# Reading a minibinder interface on a Corallococcus RES domain protein

The target, a RES domain-containing protein from Corallococcus: MRFYQLQRPAPSTPRHWNGSLSAEHAWSLPGVECPTCHETWSGQFALPSVDLSSLSERDLLVEPRVETHAEYARLASHVQPFLPAGLSPEPGMQFGPLRGTARGAFGPLSTRYGWEVLVTQEALRHLQTVGIRGLVPVRAELQGLDAGVVLYELEPPLRGLLHRDDVLTGPRCPTCGWYEVRIAPEPSLDGDALPHDVDIFRPENGTTFTFANERFVEAIEALGPSDVMFREAGVVPESRTGSIH

The starting 65-residue binder: MYTEEELEKIVKKIIFYIRHGGEDVKRQYRMYLLDNPDLAKELIEYLEEKGLDDYKEEIEELIDE

This is the structural model for those sequences.
């Protein structure tokens, strides 16, 4: 089974589509200024399927901003009950649908960043029909789309790991969780942690990257061109028995 | 063409995350702007018009070689 990183095509690659977005997720926790490690930071991690509309303080969870650790922690404690089991809030975590404006035409699959995956409604139906696993679609709330056009953001499940040689991490701050991290731009996957239950995922140690297996890629390509590059990812370790390098 | 409201939202997001989002996030915002030179130009022109010189410098440095 081959795996692929989803990327934007190189700037020189001709595009088939001209769609563009000005949109943000409905809610976000603030970033934090930490009194222990003295870092000011905000993560980039979205859970579009988490609906905070019933949270009384939801209006404090708008636009990116930095707060004191005390205020961050207070807000995070109110968000915690809405999160999936086993997932803790983090500074800058985002929730709810993309909201904003769109222009132009979108292909079956689109991305602005490695963590953002958008599909047309028709592409979503096709992926569901062929039995693609790990689909968590959230309808984007966008003004300016052509009549009848609907986009969904896919929330890739947390699965798998980037290979450790491609991820350099420092220790985590015990107060805010900050850590220095460097990730190779085109990382390999840990072959011992490959997911077998989903066809699209984001690695637990690299949530700004989206990977898909061959099933997902073939299903999307059957719908015609998208302006998304599928870079075949290295898998380390790969089976050494019977392999030739 | 982006509206002024769109440009304001885009630039606030980009500035916030290039300052606070870490190296990988910053690199991906850089690649996004390099892939969208008309947007980058409109952002810089908007920031000049609003007199937001610090933001303009940060965007220019982000996409500069």
């Amino acid at each position: 089974m081959r795996f692929y990183q989803l990327q934007r095509p190189a700037p020189s690659t001709p595009r088939h589509w001209n769609g563009s977005l000005s949109a943000e997720h409905a809610w976000s926790l603030p970033g934090v200024e930490c009194p222990t490690c003295h870092e000011t930071w905000s993560g980039q991690f979205a859970l579009p399927s988490v609906d905070l509309s019933s949270l009384s303080e939801r209006d404090l969870l708008v636009e990116p901003r930095v707060e004191t650790h005390a205020e961050y922690a207070r807000l995070a404690s109110h968000v915690q009950p809405f999160l999936p089991a086993g997932l803790s809030p983090e500074p800058g975590m985002q929730f709810g649908p993309l909201r904003g404006t769109a222009r132009g035409a979108f292909g079956p699959l689109s991305t602005r960043y490695g963590w953002e995956v958008l599909v047309t409604q028709e592409a979503l139906r096709h992926l569901q029909t062929v039995g693609i696993r790990g689909l968590v679609p959230v309808r984007a709330e966008l003004q300016g789309l052509d009549a009848g056009v609907v986009l969904y953001e896919l929330e890739p499940p947390l699965r798998g790991l980037l290979h450790r040689d491609d991820v350099l991490t420092g220790p985590r701050c015990p107060t805010c969780g900050w850590y220095e991290v460097r990730i190779a731009p085109e990382p390999s996957l840990d072959g011992d942690a490959l997911p077998h239950d989903v066809d699209i995922f984001r690695p637990e140690n690299g949530t700004t990257f989206t990977f898909a297996n061959e099933r997902f890629v073939e299903a999307i390509e059957a719908l015609g061109p998208s302006d998304v590059m599928f870079r075949e990812a290295g898998v380390v370790p790969e089976s050494r028995t019977g392999s030739i390098h | 063409m982006y509206t002024e409201e769109e440009l304001e939202k885009i630039v606030k997001k980009i500035i916030f995350y290039i300052r606070h989002g870490g190296e990988d996030v910053k690199r991906q915002y850089r690649m996004y702007l390099l892939d969208n030179p008309d947007l980058a130009k409109e952002l810089i022109e908007y920031l000049e018009e609003k007199g937001l010189d610090d933001y303009k410098e940060e965007i220019e440095e982000l996409i500069d070689e």

The binder's first helix lies along target residues including Ser22, Glu24, Ser42 and Pro64. Its second meets the target's Tyr113, Trp115, Thr208 and Arg8. Every structure and binding outcome here is computed rather than measured. Each design is compared with its parent, the best design so far, and substitutions are always in the binder.

## Arginine in place of Lys13, tryptophan in place of Arg27

This design is a large predicted loss. Arg13 keeps the salt bridge to the target's Glu24, and Trp27 still rests on target Pro185. Nearby, however, binder Asp24 loses target Phe209 and binder Gln28 loses its hydrogen bond to target Thr208, suggesting a disturbed second helix.

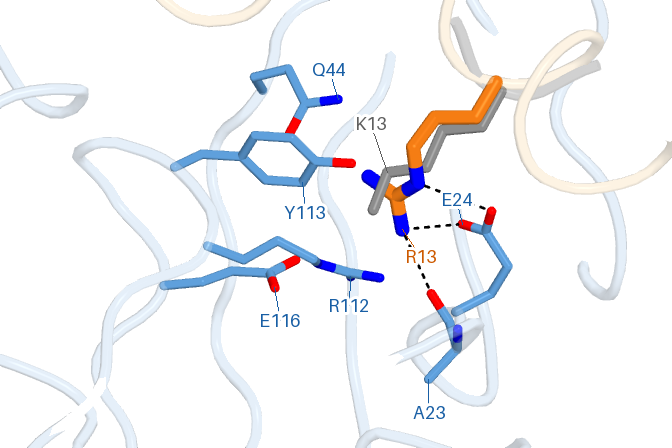
Arginine in place of Lys13 near target Ala23, Glu24 and Arg112, with the old side chain gray, the new orange and target residues blue. These views use one predicted model apiece and draw its polar contacts as dashes; the text goes by what most predictions agree on, which may be fewer bonds.

## Glutamine in place of Met1, methionine in place of Tyr32

The result is inferior by the score. Position 1 binds target Arg103 through its backbone, which glutamine preserves. Tyr32 lies against target Arg112 and Tyr113, but methionine reaches only Tyr113, so the broad ring may be missed.

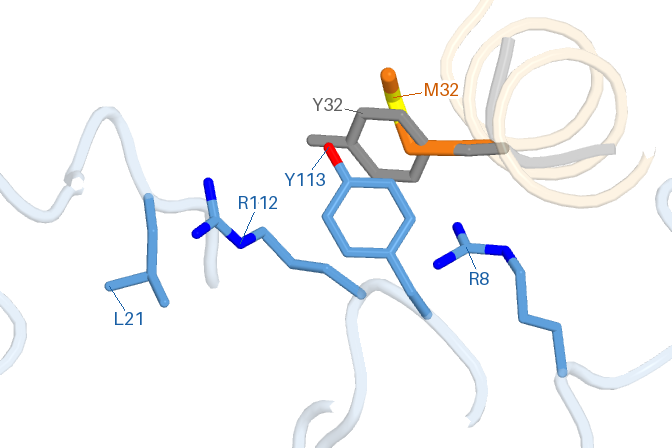
Methionine in place of Tyr32, with target Arg112 and Tyr113.

## Threonine in place of Tyr17, valine in place of Asp35

A large predicted loss follows. Short Thr17 only grazes target Gln44 and gives up tyrosine's hydrogen bond to target Gln94. Val35 touches target Arg8 and Pro11 but cannot keep aspartate's salt bridge to Arg8. Either missing polar contact could matter.

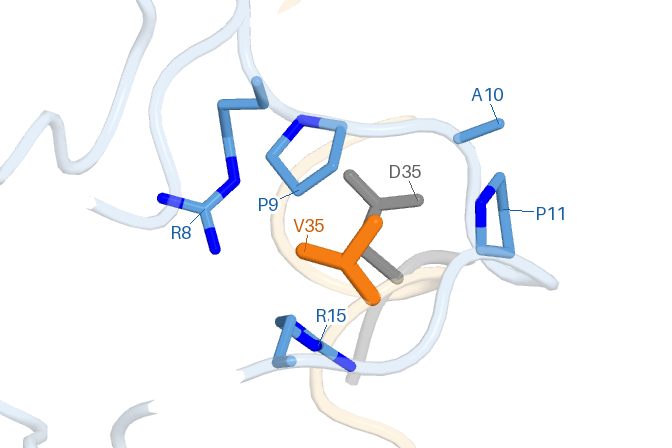
Valine in place of Asp35, with target Arg8 and Pro11.

## Arginine in place of Lys9 and Phe16, threonine in place of Arg27

This design is far inferior by the score, and its placement is too uncertain to read contacts. In the parent, Lys9 hardly reaches the target and Arg27 meets target Pro185, while Phe16 nestles against target Ser42, Pro64, Arg65 and Val66. Putting a positive charge there is a plausible, unproven cause.

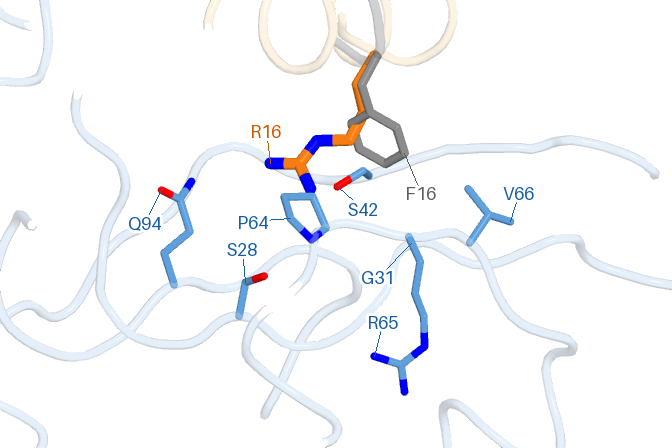
Arginine in place of Phe16, with target Ser42, Pro64, Arg65 and Val66.

## Glutamate in place of Tyr29, histidine in place of Tyr32

The pair brings a large predicted loss. Glu29 hydrogen-bonds to target Tyr113 but leaves Trp115, and His32 loses target Arg112. The new bond may not repay the lost packing and the cost of bringing a charge against an aromatic surface.

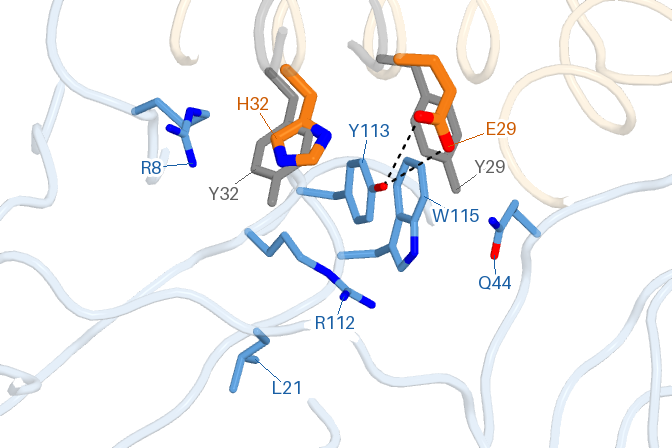
Glutamate in place of Tyr29 and histidine in place of Tyr32, with target Arg112, Tyr113 and Trp115.

## Tyrosine in place of Lys13, arginine in place of His20

By the score, this is far inferior. Tyr13 touches target Glu24 and Pro64 but forfeits the salt bridge. His20 sits against target Thr40, Trp41 and Val66, with a backbone hydrogen bond to Ser42. Arginine retains only Trp41, suggesting that a ring fits better.

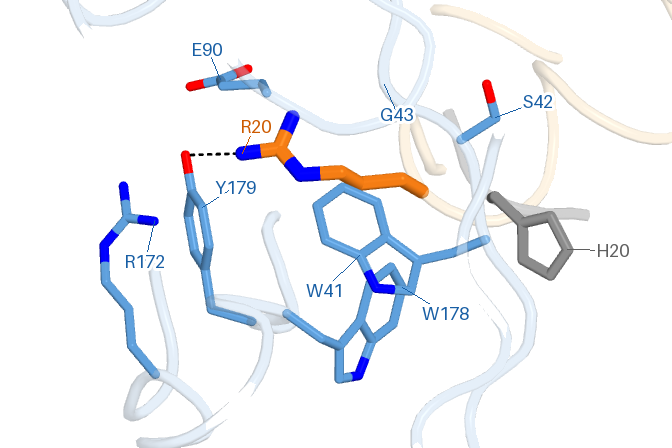
Arginine in place of His20 near target Trp41 and Ser42, with the parent laid onto the new pose.

## Tyrosine in place of Phe16, arginine in place of His20, histidine in place of Val25

The predicted loss is large, and no reliable binding position emerges. All three original residues pack on the target, Val25 against its Gln44 and Trp115. Each replacement is larger and adds polarity or charge, but their effects cannot be separated.

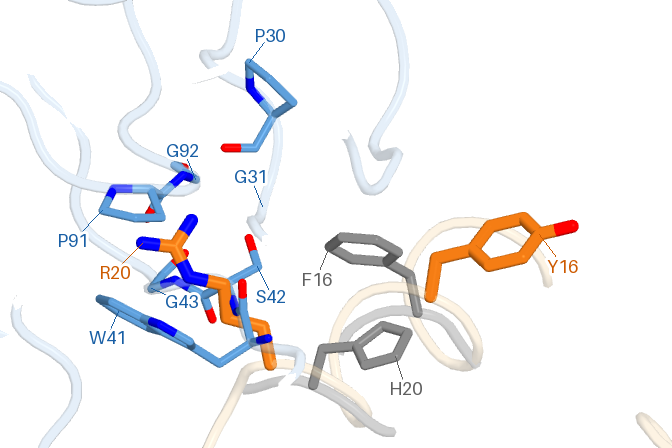
Tyrosine in place of Phe16 and arginine in place of His20 near target Trp41 and Ser42, laid onto the parent's pose.

## Leucine in place of Gln28, tryptophan in place of Tyr29

This design is inferior by the score. Leu28 touches target Trp115 and Thr208 but cannot make glutamine's hydrogen bonds to the backbone of target Gly114 and Thr208. Trp29 keeps tyrosine's partners. Farther off, binder Glu6 and Ile10 slip from target Ser22, hinting at a shifted fit.

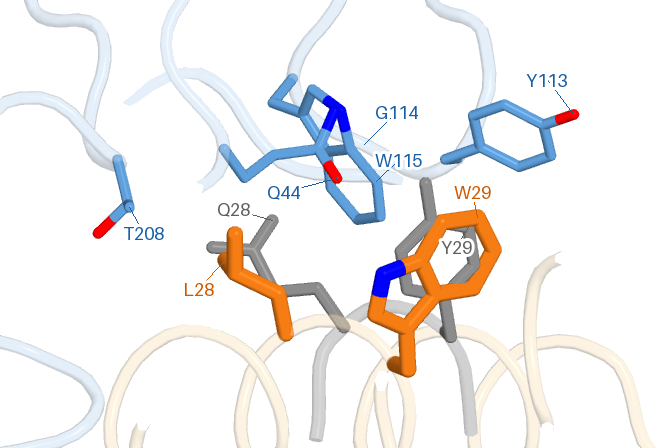
Leucine in place of Gln28 and tryptophan in place of Tyr29, with target Gly114, Trp115 and Thr208.

## Glycine in place of Val25, glutamate in place of Arg27, tryptophan in place of Asp35

Together these give a predicted loss. Gly25 removes packing against target Trp115 and may loosen the helix, while Glu27 abandons target Pro185. Trp35 trades the salt bridge with target Arg8 for contacts with Pro9 and Arg15, apparently without making up the difference.

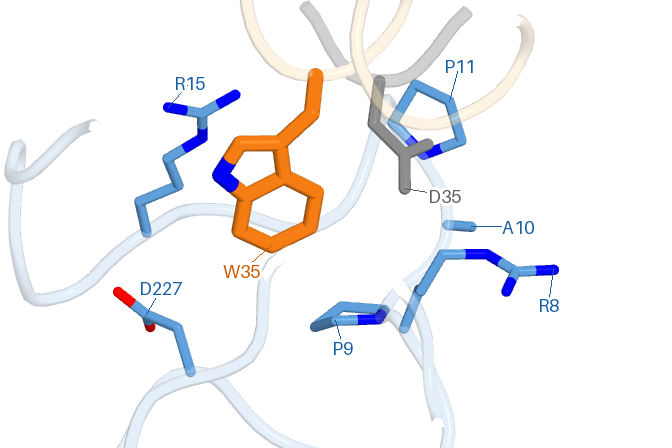
Tryptophan in place of Asp35, with target Arg8, Pro9 and Arg15.

## Phenylalanine in place of Tyr17 and Tyr29, leucine in place of Gln28

The outcome is a large predicted loss. Both rings keep their packing partners, but Phe17 lacks the hydroxyl that bonds to target Gln94. Leu28 again drops glutamine's hydrogen bonds, and binder Val25 loses target Trp115. Both designs lacking the Gln94 bond fare badly, though neither isolates it.

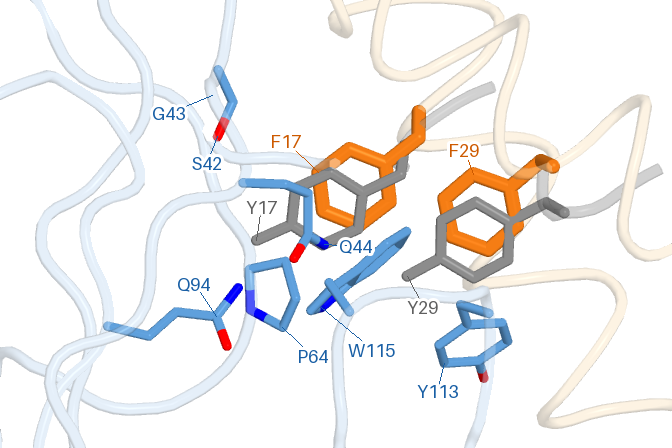
Phenylalanine in place of Tyr17 and Tyr29, with target Gln44, Gln94, Tyr113 and Trp115.

## Phenylalanine in place of Tyr2, glutamine in place of Glu23

This design is superior by the score and becomes the parent. Position 2, in the N-terminal loop, exchanges a hydrogen bond to target Ser20 for packing across Ser20, Leu21, Ser22 and Arg103. Binder Glu6 gains a backbone hydrogen bond to target Ser22, and binder Glu42 takes over its salt bridge to target Arg103. Position 23 makes no lasting contact either way, so Phe2 is the likelier contributor, although removing a charge could also help.

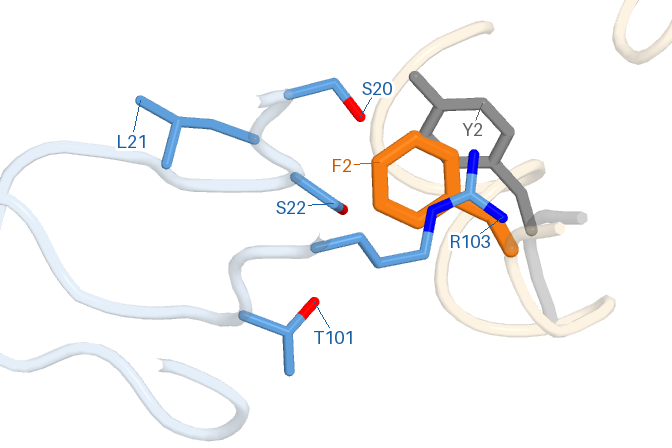
Phenylalanine in place of Tyr2, with target Ser20, Leu21, Ser22 and Arg103.

## Threonine in place of Glu6, methionine in place of Asp24

Here the predicted loss is large. Thr6 seems too short to maintain glutamate's hold on target Ser22 and Thr101. Met24 reaches target Ile183 and keeps Phe209, but sacrifices aspartate's hydrogen bond to target Thr208. Both helices thus lose polar anchors.

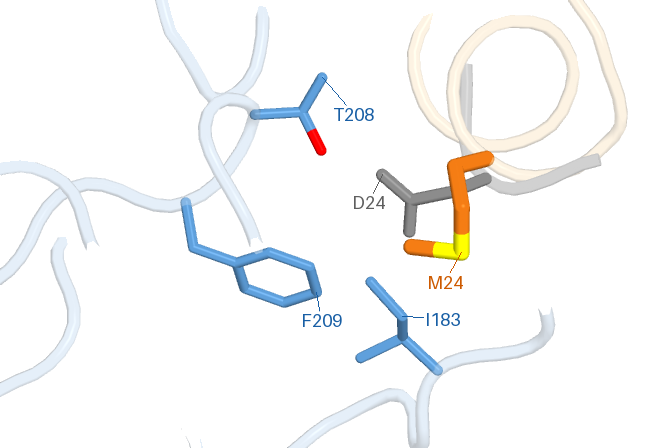
Methionine in place of Asp24, with target Ile183, Thr208 and Phe209.

## Tyrosine in place of His20, serine in place of Asp35

A predicted gain results, and both substitutions carry forward. Tyr20 preserves all of histidine's contacts, and its larger ring may cover target Trp41 and Val66 better. Ser35 replaces this parent's salt bridges to target Arg8 and Arg15 with a hydrogen bond to Arg8, so a charge appears dispensable here. Binder Leu34 also gains target Pro11.

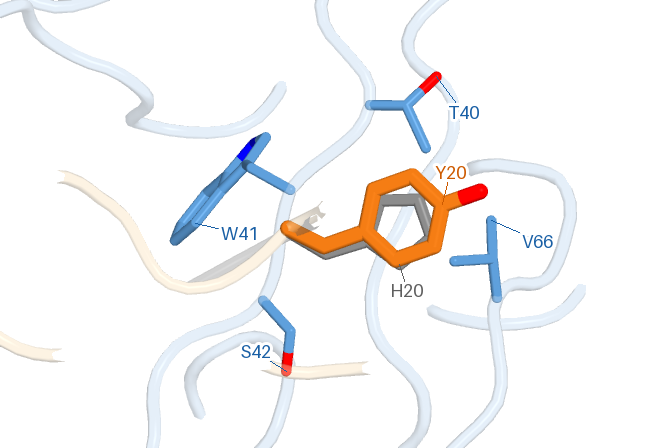
Tyrosine in place of His20, with target Thr40, Trp41, Ser42 and Val66.

## Arginine in place of Phe2, leucine in place of Gln28

Against the new parent, this is far inferior by the score. Arg2 loses phenylalanine's packing and only brushes the like-charged target Arg103. Binder Glu6 and Ile10 also lose contacts around target Ser22. Leu28 once more keeps target Trp115 while shedding glutamine's hydrogen bonds.

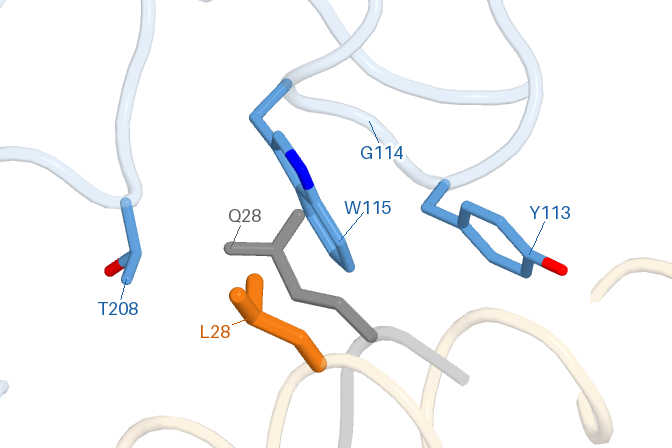
Leucine in place of Gln28, with target Gly114, Trp115 and Thr208.

## Arginine in place of Lys13, methionine in place of Gln28, valine in place of Tyr29

The combination is a predicted gain and is kept. In this parent, Lys13 lies on target Tyr113 near the positive Arg112, whereas Arg13 pairs with target Glu24 and touches Pro64. Arg13 also appeared in an earlier loss, so context seems to matter.

Met28 gives up glutamine's hydrogen bonds, as leucine does, but reaches target Phe209 as well as Trp115 and Thr208, which may compensate. Smaller Val29 retains only target Tyr113. Binder Lys12 gains a salt bridge to target Glu63. No single substitution can take the credit.

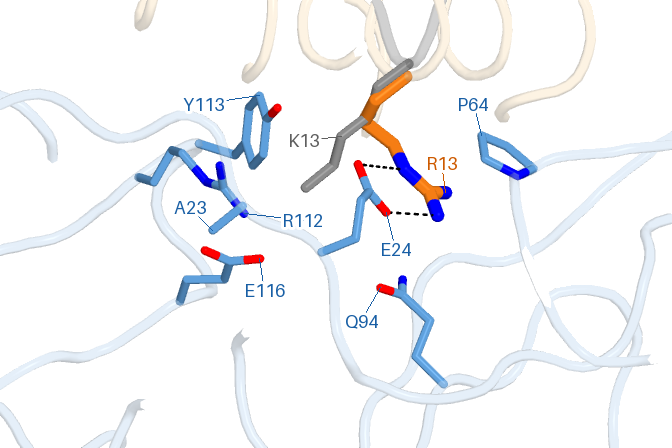
Arginine in place of Lys13, with target Glu24, Pro64 and Arg112.

## What the target wants from a binder

The best design carries Phe2, Arg13, Tyr20, Gln23, Met28, Val29 and Ser35. It is a large predicted gain over the start, with a confidently modelled interface.

Its sequence: MFTEEELEKIVKRIIFYIRYGGQDVKRMVRMYLLSNPDLAKELIEYLEEKGLDDYKEEIEELIDE

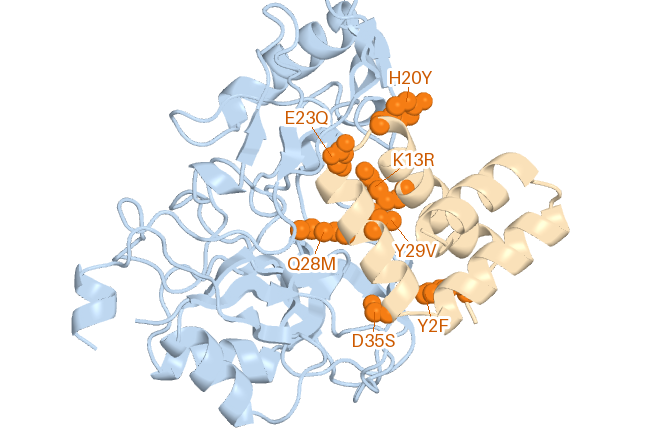
The final complex, with the target pale blue, the binder pale orange and substituted side chains as orange spheres.

Since substitutions always come in groups, each preference is an inference. At the N-terminus and along the first helix, the predictions favor a nonpolar ring at binder position 2, glutamate at 6 reaching target Thr101, and a positive residue at 13 facing target Glu24. They also favor rings at 16 and 20, and tyrosine at 17 to bond with target Gln94.

On the second helix, they favor Asp24 bonding to target Thr208, compact Val25, and long, flexible Met28 against target Trp115 and Phe209. Valine suffices at 29 in that setting. Tyrosine at 32 and small, polar serine at 35 suit the surface around target Arg112 and Arg8.

The predictions discourage arginine at binder positions 2, 16 and 20, glutamate at 29, leucine at 28, and removing the hydrogen-bonding groups at 6, 17 and 24.